Student: The target is the mitochondrial citrate synthase-lysine N-methyltransferase CSKMT, isoform X2, from Oncorhynchus: MHFIFVCKYPRSLMKCNLSTAELINNMDKKATWDRFYTENSKATNFKNFEWFFGFDAIRDFILPMLHSQHNSDALHVLDMGCGTSALGPCIYRYSPWPVQVTCADISAIAVRLMQEHTETKALQPQNTSSKLDFLELDCTHLHKHFGSESLDLILDKGTIDALLRSREGGAKASQVLKQCLKVLRDSGSLLQFSDEDPDARMLWLEKEGQELGRMVADVGVQEVGELRGVTYYCYQVTAHPVAQ

The starting design is a 67-residue minibinder: RPTKNDFYSQFIFLEYIIKENPDELSQEEMERMLAELMAEVAASGELTPEEFAILAKSAEELLAEVQ

Predicted starting complex, target first:
Amino acid sequence: MHFIFVCKYPRSLMKCNLSTAELINNMDKKATWDRFYTENSKATNFKNFEWFFGFDAIRDFILPMLHSQHNSDALHVLDMGCGTSALGPCIYRYSPWPVQVTCADISAIAVRLMQEHTETKALQPQNTSSKLDFLELDCTHLHKHFGSESLDLILDKGTIDALLRSREGGAKASQVLKQCLKVLRDSGSLLQFSDEDPDARMLWLEKEGQELGRMVADVGVQEVGELRGVTYYCYQVTAHPVAQ
Amino acid sequence: RPTKNDFYSQFIFLEYIIKENPDELSQEEMERMLAELMAEVAASGELTPEEFAILAKSAEELLAEVQ
């Protein structure tokens, strides 16, 4: 008999325990995201959660980058910290060239939601050789699932921002950048989409990239759009072999 | 301590929470959540008057959309 455990708190009071300010402070923690997705994304009317913008805002920027110089090779693309974003699935769907897209997130709940949603939609790629996979993975340890120099392209829309904006996530953000440069091929790129001003973000990327010891990273920036009066940039971090 | 970008991140969270819980959040609760954020933004001084007006308009549009 379950009657004695009826919750006495109103739903609005329970929502107050997960304020948006507390969400921001704890975006570096798996438990924060597991709770967020459980409470807000479980509904039968599933909707993607998008930082900044969705695929349509950058499709003309990103799709040309998916053309492999080797003509027959699939580009290996990681959507890092994908959450329930449609970015990775849209790249899989709309790429005219073969791509192998892995969507990885630390939240098993986000991964399950996206696997189920993708299966329900019976998503079909424009190029029949393309593949889409979902993976529960902590991005501070990309090497657990990817070999050194195995990826062509890593997409970061909001993941490093979430770590940098959290109270304690700065060291994790540095570790994630190091992991990205470890698993990227020679001349592979991290594309980091962010609203942070170039003067601040370029400095951070250059400083952290130069301290890796194995590869020297080049950092570029390009404005990709505007939303709600906020300018968005793509920071391109390109991995290079260390001389010698 | 919250920066301008932290406030934009908070708005992104609220927008999703409001849109995904139309039967579980009353209009009054949605209005309160947005008003609390906007009050904190105003008190912080992090946004220019023009930036604040744009965000406030976005909040109003969100409430109108979910009615």

How does it sit?

Tutor: Mainly through its first helix. Binder Ile12, Phe13 and Tyr16 meet an aromatic patch that includes target Phe36, Phe49 and Trp51. Binder Ser9 hydrogen-bonds to target Arg165, and binder Glu15 pairs with target Arg228. All structures and binding effects here are computed from models, not measured. This design is the template until a variant outperforms it.

Student: The first trial is Y16F. The tyrosine touches target Phe36, Asn40, Lys47 and Phe49, and hydrogen-bonds to Ser41 and the Lys47 backbone. What happens?

Tutor: The substitution is predicted to be tolerated, with no real gain, so the template stays. Phenylalanine keeps target Phe36, Asn40 and Phe49 but loses both hydrogen bonds, suggesting that the ring matters more than its hydroxyl.

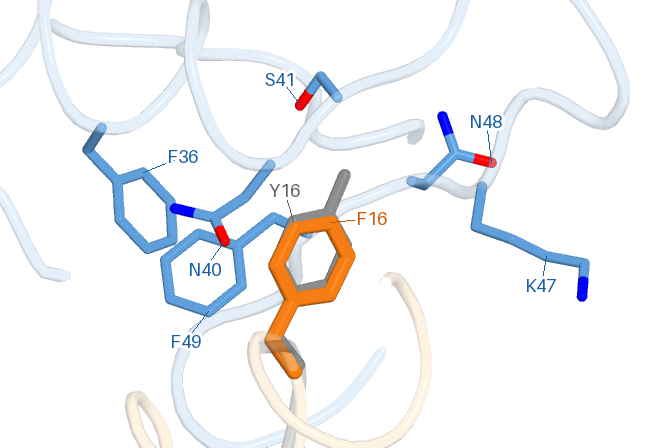
Y16F, with the old side chain gray, the new one orange, and target residues including Phe36, Ser41 and Phe49 blue. The close-ups each come from a single predicted structure, whose polar contacts are dashed; only those that persist from model to model count as bonds in the text.

Student: What about F11V/I12L? Binder Phe11 rests against target Arg228, and binder Ile12 against target Phe49 and Trp51.

Tutor: The pair is strongly disfavored by the calculation. No reliable binding arrangement emerges. Losing the ring or moving the branch point could spoil the fit, but their effects cannot be separated.

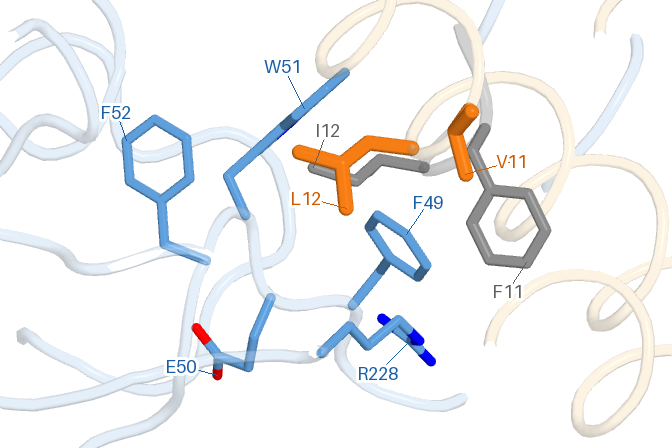
F11V/I12L beside target Phe49, Trp51 and Arg228.

Student: And Q10S/E20H? Binder Gln10 touches target Thr20, Ala21 and Ile24, hydrogen-bonding to the first two. Binder Glu20 lies against target Lys47.

Tutor: This is disfavored. Serine keeps only the hydrogen bond to target Thr20, while histidine still meets target Lys47. Binder Glu24 gains a salt bridge to target Lys42, which the lost packing at position 10 may outweigh.

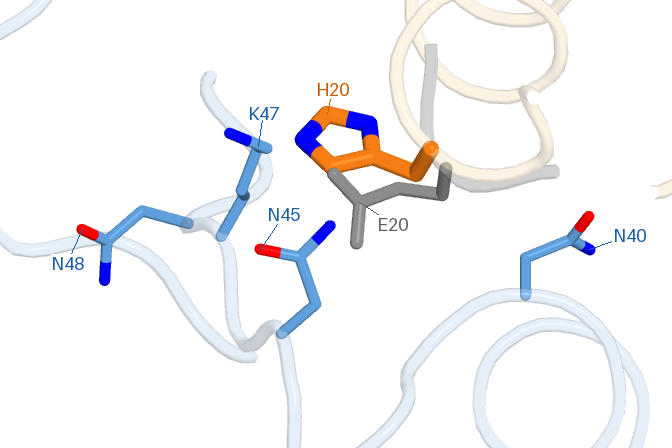
E20H near target Asn40, Asn45 and Lys47.

Student: E15Q/E20D changes that same glutamate and the one bridging to target Arg228. How does it fare?

Tutor: It is predicted to be very damaging, and the binder cannot be placed with confidence. Glutamine lacks the charge for a salt bridge, and aspartate has a shorter reach than glutamate. Either could contribute.

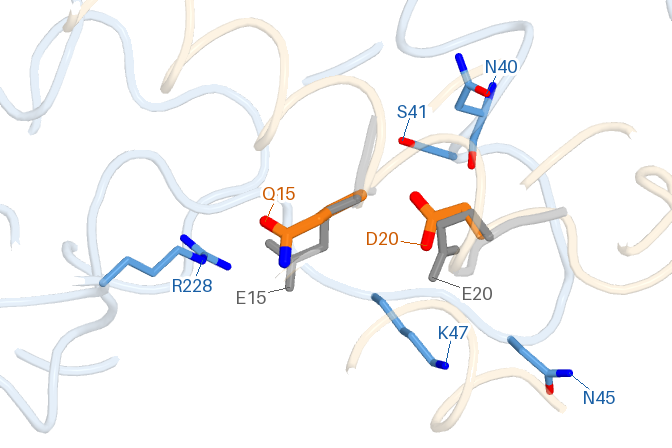
E15Q/E20D laid onto the template's pose, with target Lys47 and Arg228.

Student: What does Q10F do, where glutamine meets target Thr20, Ala21 and Ile24?

Tutor: The calculation strongly disfavors it and gives no dependable pose. A rigid ring cannot replace the amide's hydrogen bonds and may be too bulky here.

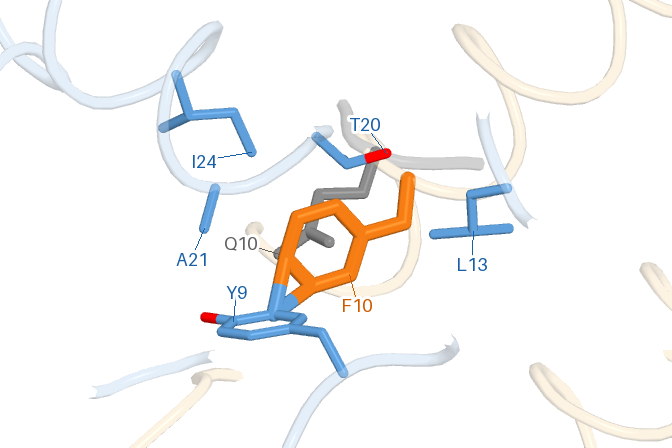
Q10F with target Thr20, Ala21 and Ile24.

Student: Next is D6V/Y16I. Binder Asp6 only grazes target Ile24 and Arg165, while binder Tyr16 lies against the aromatic patch.

Tutor: Together they are predicted to be highly damaging, leaving the placement uncertain. Since phenylalanine is tolerated at position 16, losing the ring is a plausible cause, though D6V may share the blame.

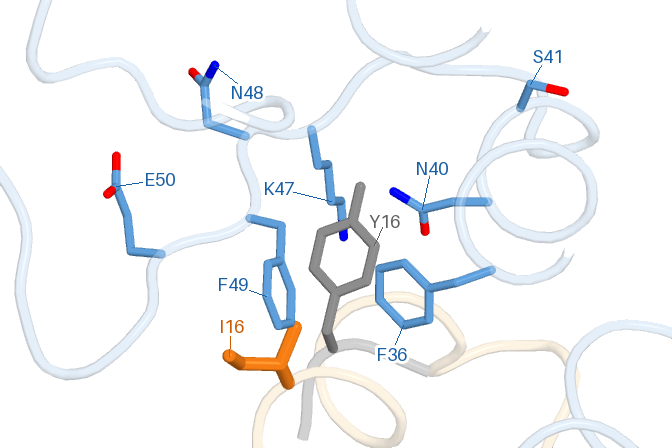
Y16I among target Phe36, Asn40, Lys47 and Phe49.

Student: How about I17H/R32V? Binder Ile17 touches target Phe36, and Arg32, on the binder's second helix, has no stable partner on the target.

Tutor: This is heavily disfavored, with no trustworthy pose. A polar histidine may suit target Phe36 poorly, but the trial isolates neither substitution.

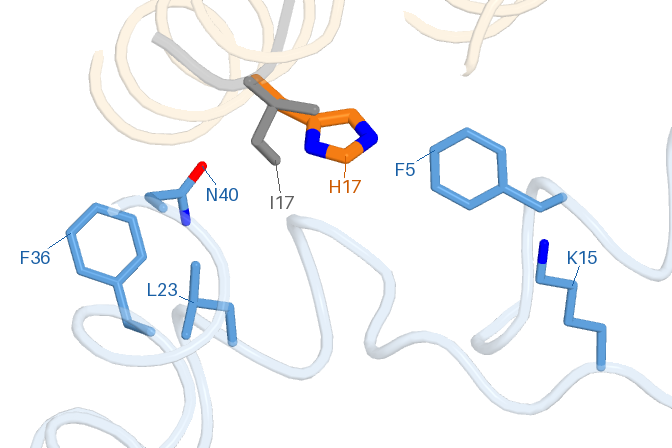
I17H near target Leu23, Phe36 and Asn40.

Student: F13M/I17L changes that isoleucine too, along with binder Phe13, which nestles among target Thr20, Leu23, Ile24, Met27, Trp33, Phe36, Phe49 and Trp51. What follows?

Tutor: The calculation disfavors it. Methionine loses target Thr20, Met27 and Phe49, and leucine touches target Asn40 instead of Phe36. Both remain hydrophobic, so shape probably matters as well.

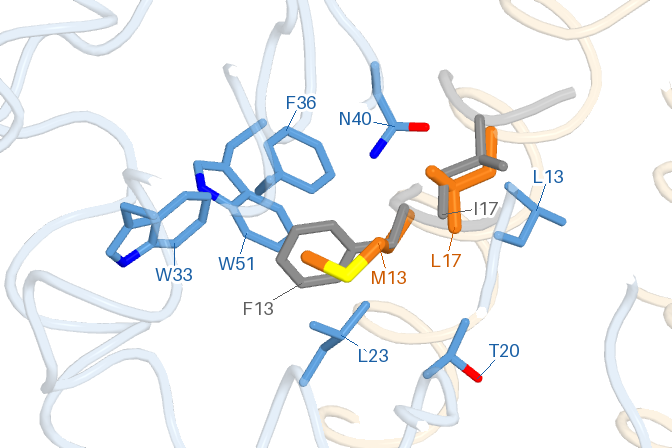
F13M/I17L with target Leu23, Trp33, Phe36, Asn40 and Trp51.

Student: And F13Y alone, in that same pocket?

Tutor: It is predicted to be very damaging. Tyrosine hydrogen-bonds to the backbone of target Leu18 and touches Leu18, Thr20, Leu23 and Phe36, but loses the rest of the pocket, including both tryptophans. Binder Ser9 and Gln10 also lose contacts. The hydroxyl probably needs a polar partner and draws the ring out of place.

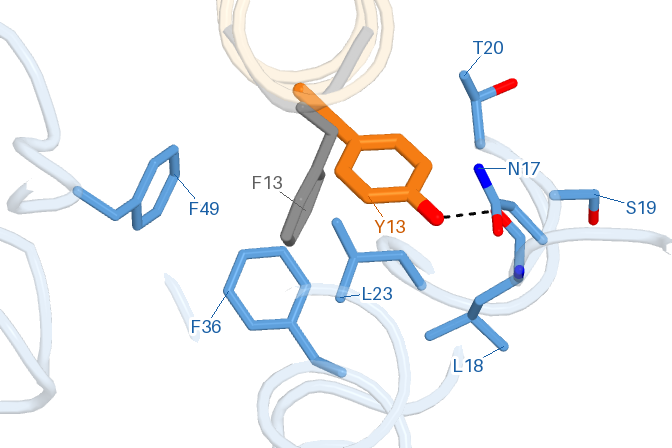
F13Y beside target Leu18, Thr20, Leu23 and Phe36.

Student: What happens when F13D replaces that pocket's ring with aspartate?

Tutor: It is strongly disfavored by the calculation, and no convincing pose results. Burying a short, charged side chain among hydrophobic residues is likely costly and would leave space unfilled.

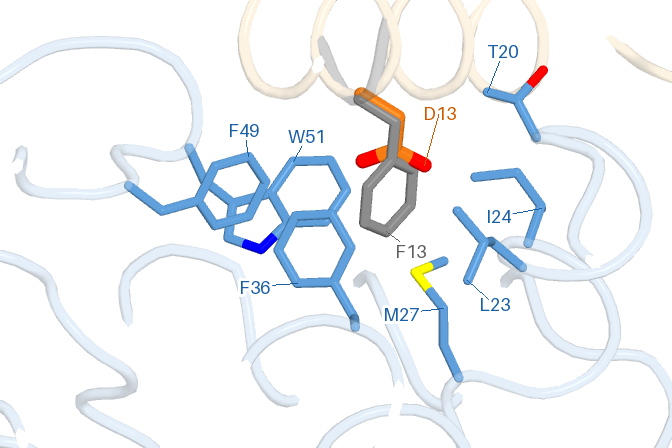
F13D laid onto the template's pose, with target Leu23, Met27, Phe36 and Trp51.

Student: Then L14A/R32K? Binder Leu14 leans on target Thr20, and binder Arg32 has no lasting target contact.

Tutor: These are predicted to be tolerated, about level with the template, which stays. Alanine only brushes target Thr20, and lysine finds no steady partner. The leucine's contact appears dispensable.

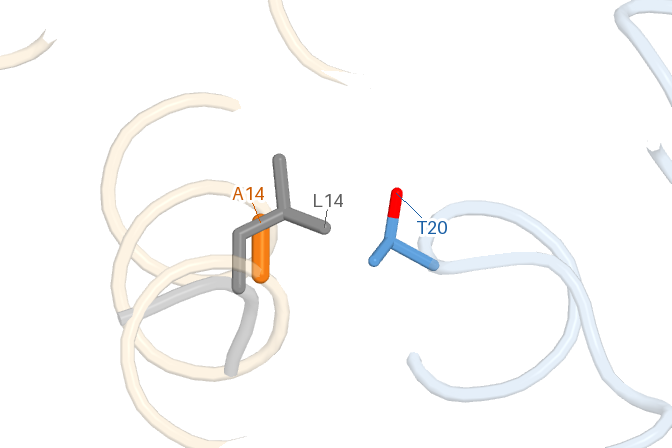
L14A next to target Thr20.

Student: What about Q10R, replacing the glutamine against target Thr20, Ala21 and Ile24?

Tutor: It is favored by the calculation and becomes the template. Arginine keeps that packing and the hydrogen bond to target Thr20, though not the one to the Ala21 backbone. A long, flexible chain with a polar tip may fit where serine and phenylalanine do not. The contacts do not explain its advantage over glutamine.

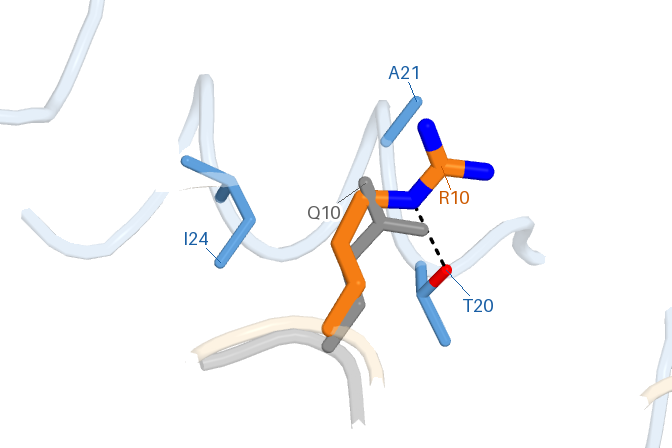
Q10R with target Thr20, Ala21 and Ile24.

Student: In this template, binder Glu20 touches target Lys47, and its backbone hydrogen-bonds to target Lys42. How does E20Y do?

Tutor: It is predicted to be damaging. Tyrosine still meets target Lys47, but the backbone bond disappears, perhaps because the ring shifts this end of the helix.

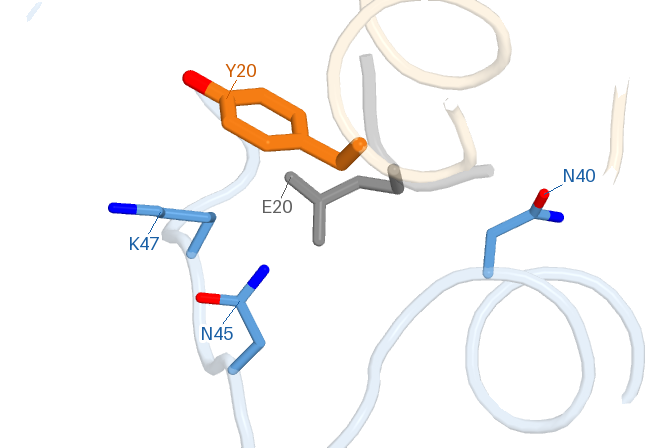
E20Y near target Asn40, Asn45 and Lys47.

Student: And R32F/I54Y? Binder Arg32 still has no steady contact, while Ile54, on the binder's third helix, touches target Arg228 and Gly229.

Tutor: The calculation strongly disfavors the pair. Tyrosine keeps both partners, phenylalanine reaches target Cys7, Tyr9 and Leu13, and binder Glu29 and Met33 gain contacts too. These additions do not explain the result, but they show that a broader interface need not be favored.

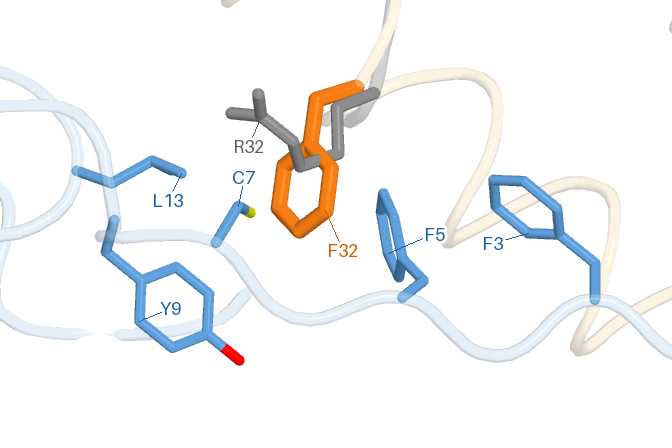
R32F beside target Cys7, Tyr9 and Leu13.

Student: What of N5G/E20Q? Binder Asn5 rests on target Arg165, and binder Glu20 meets target Lys42 and Lys47.

Tutor: This is predicted to be advantageous, and both substitutions join Q10R in the template. The glycine backbone hydrogen-bonds to target Arg165. Glutamine keeps both lysine contacts and adds a hydrogen bond to the backbone of target Asn40, while binder Tyr16 loses its bond to target Ser41. Unlike glutamate, glutamine can donate a side-chain hydrogen bond, which may help, but either substitution could supply the gain.

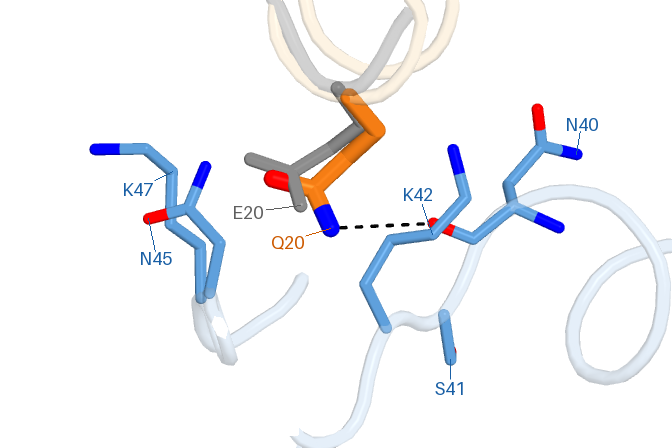
E20Q with target Asn40, Lys42 and Lys47.

Student: Binder Asn21, in the loop after the first helix, hydrogen-bonds to target Asn40 and Lys42. What does N21V do?

Tutor: It is predicted to be highly damaging. Valine makes no stable contact. Binder Gly5 and Gln20 lose their new hydrogen bonds, and binder Tyr16 no longer packs against target Lys47, although binder Phe11 regains target Arg228. The asparagine's amide may help position the whole helix.

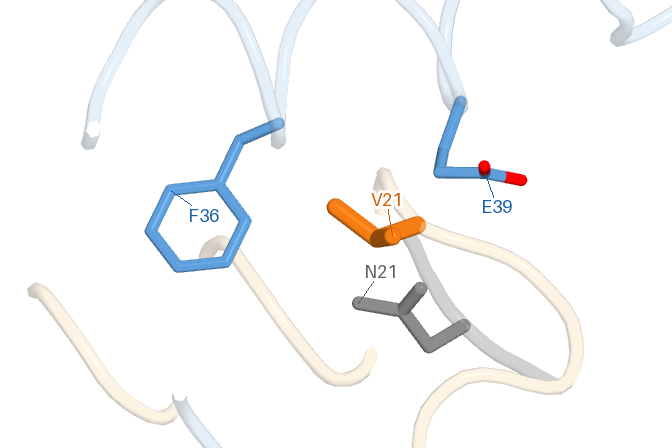
N21V, with the old binder laid onto the new pose, near target Phe36 and Glu39.

Student: Which design is best overall?

Tutor: The one carrying N5G/Q10R/E20Q, which is strongly favored over the start and has a confidently predicted interface: RPTKGDFYSRFIFLEYIIKQNPDELSQEEMERMLAELMAEVAASGELTPEEFAILAKSAEELLAEVQ

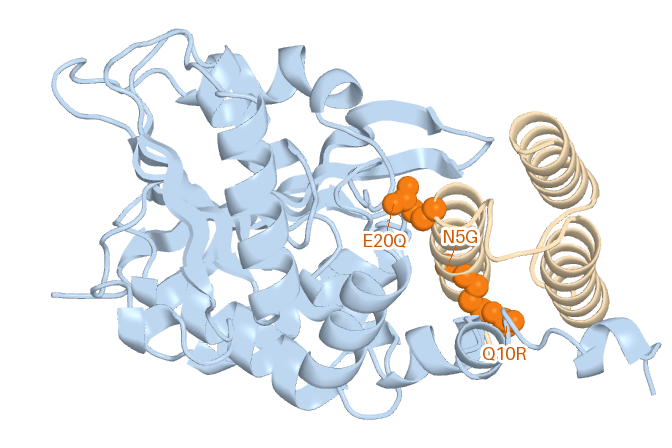
The final complex, with the target pale blue, the binder pale orange and the N5G/Q10R/E20Q changes as orange spheres.

Student: So what does this target want from a binder?

Tutor: The predictions favor a helix with a hydrophobic center and polar ends. On the binder, that means phenylalanine at 13 to fill the pocket, probably an aromatic ring at 16, arginine at 10, and asparagine at 21 to hydrogen-bond with target Asn40 and Lys42. Glycine at 5 and glutamine at 20 are favored together. Binder Phe11, Ile12, Glu15 and Ile17 seem worth keeping, though that evidence comes from paired substitutions, while position 14 can be small.

The predictions argue against a hydroxyl or negative charge at 13, phenylalanine at 10, tyrosine at 20, valine at 21, and adding aromatic rings at 32 and 54 together.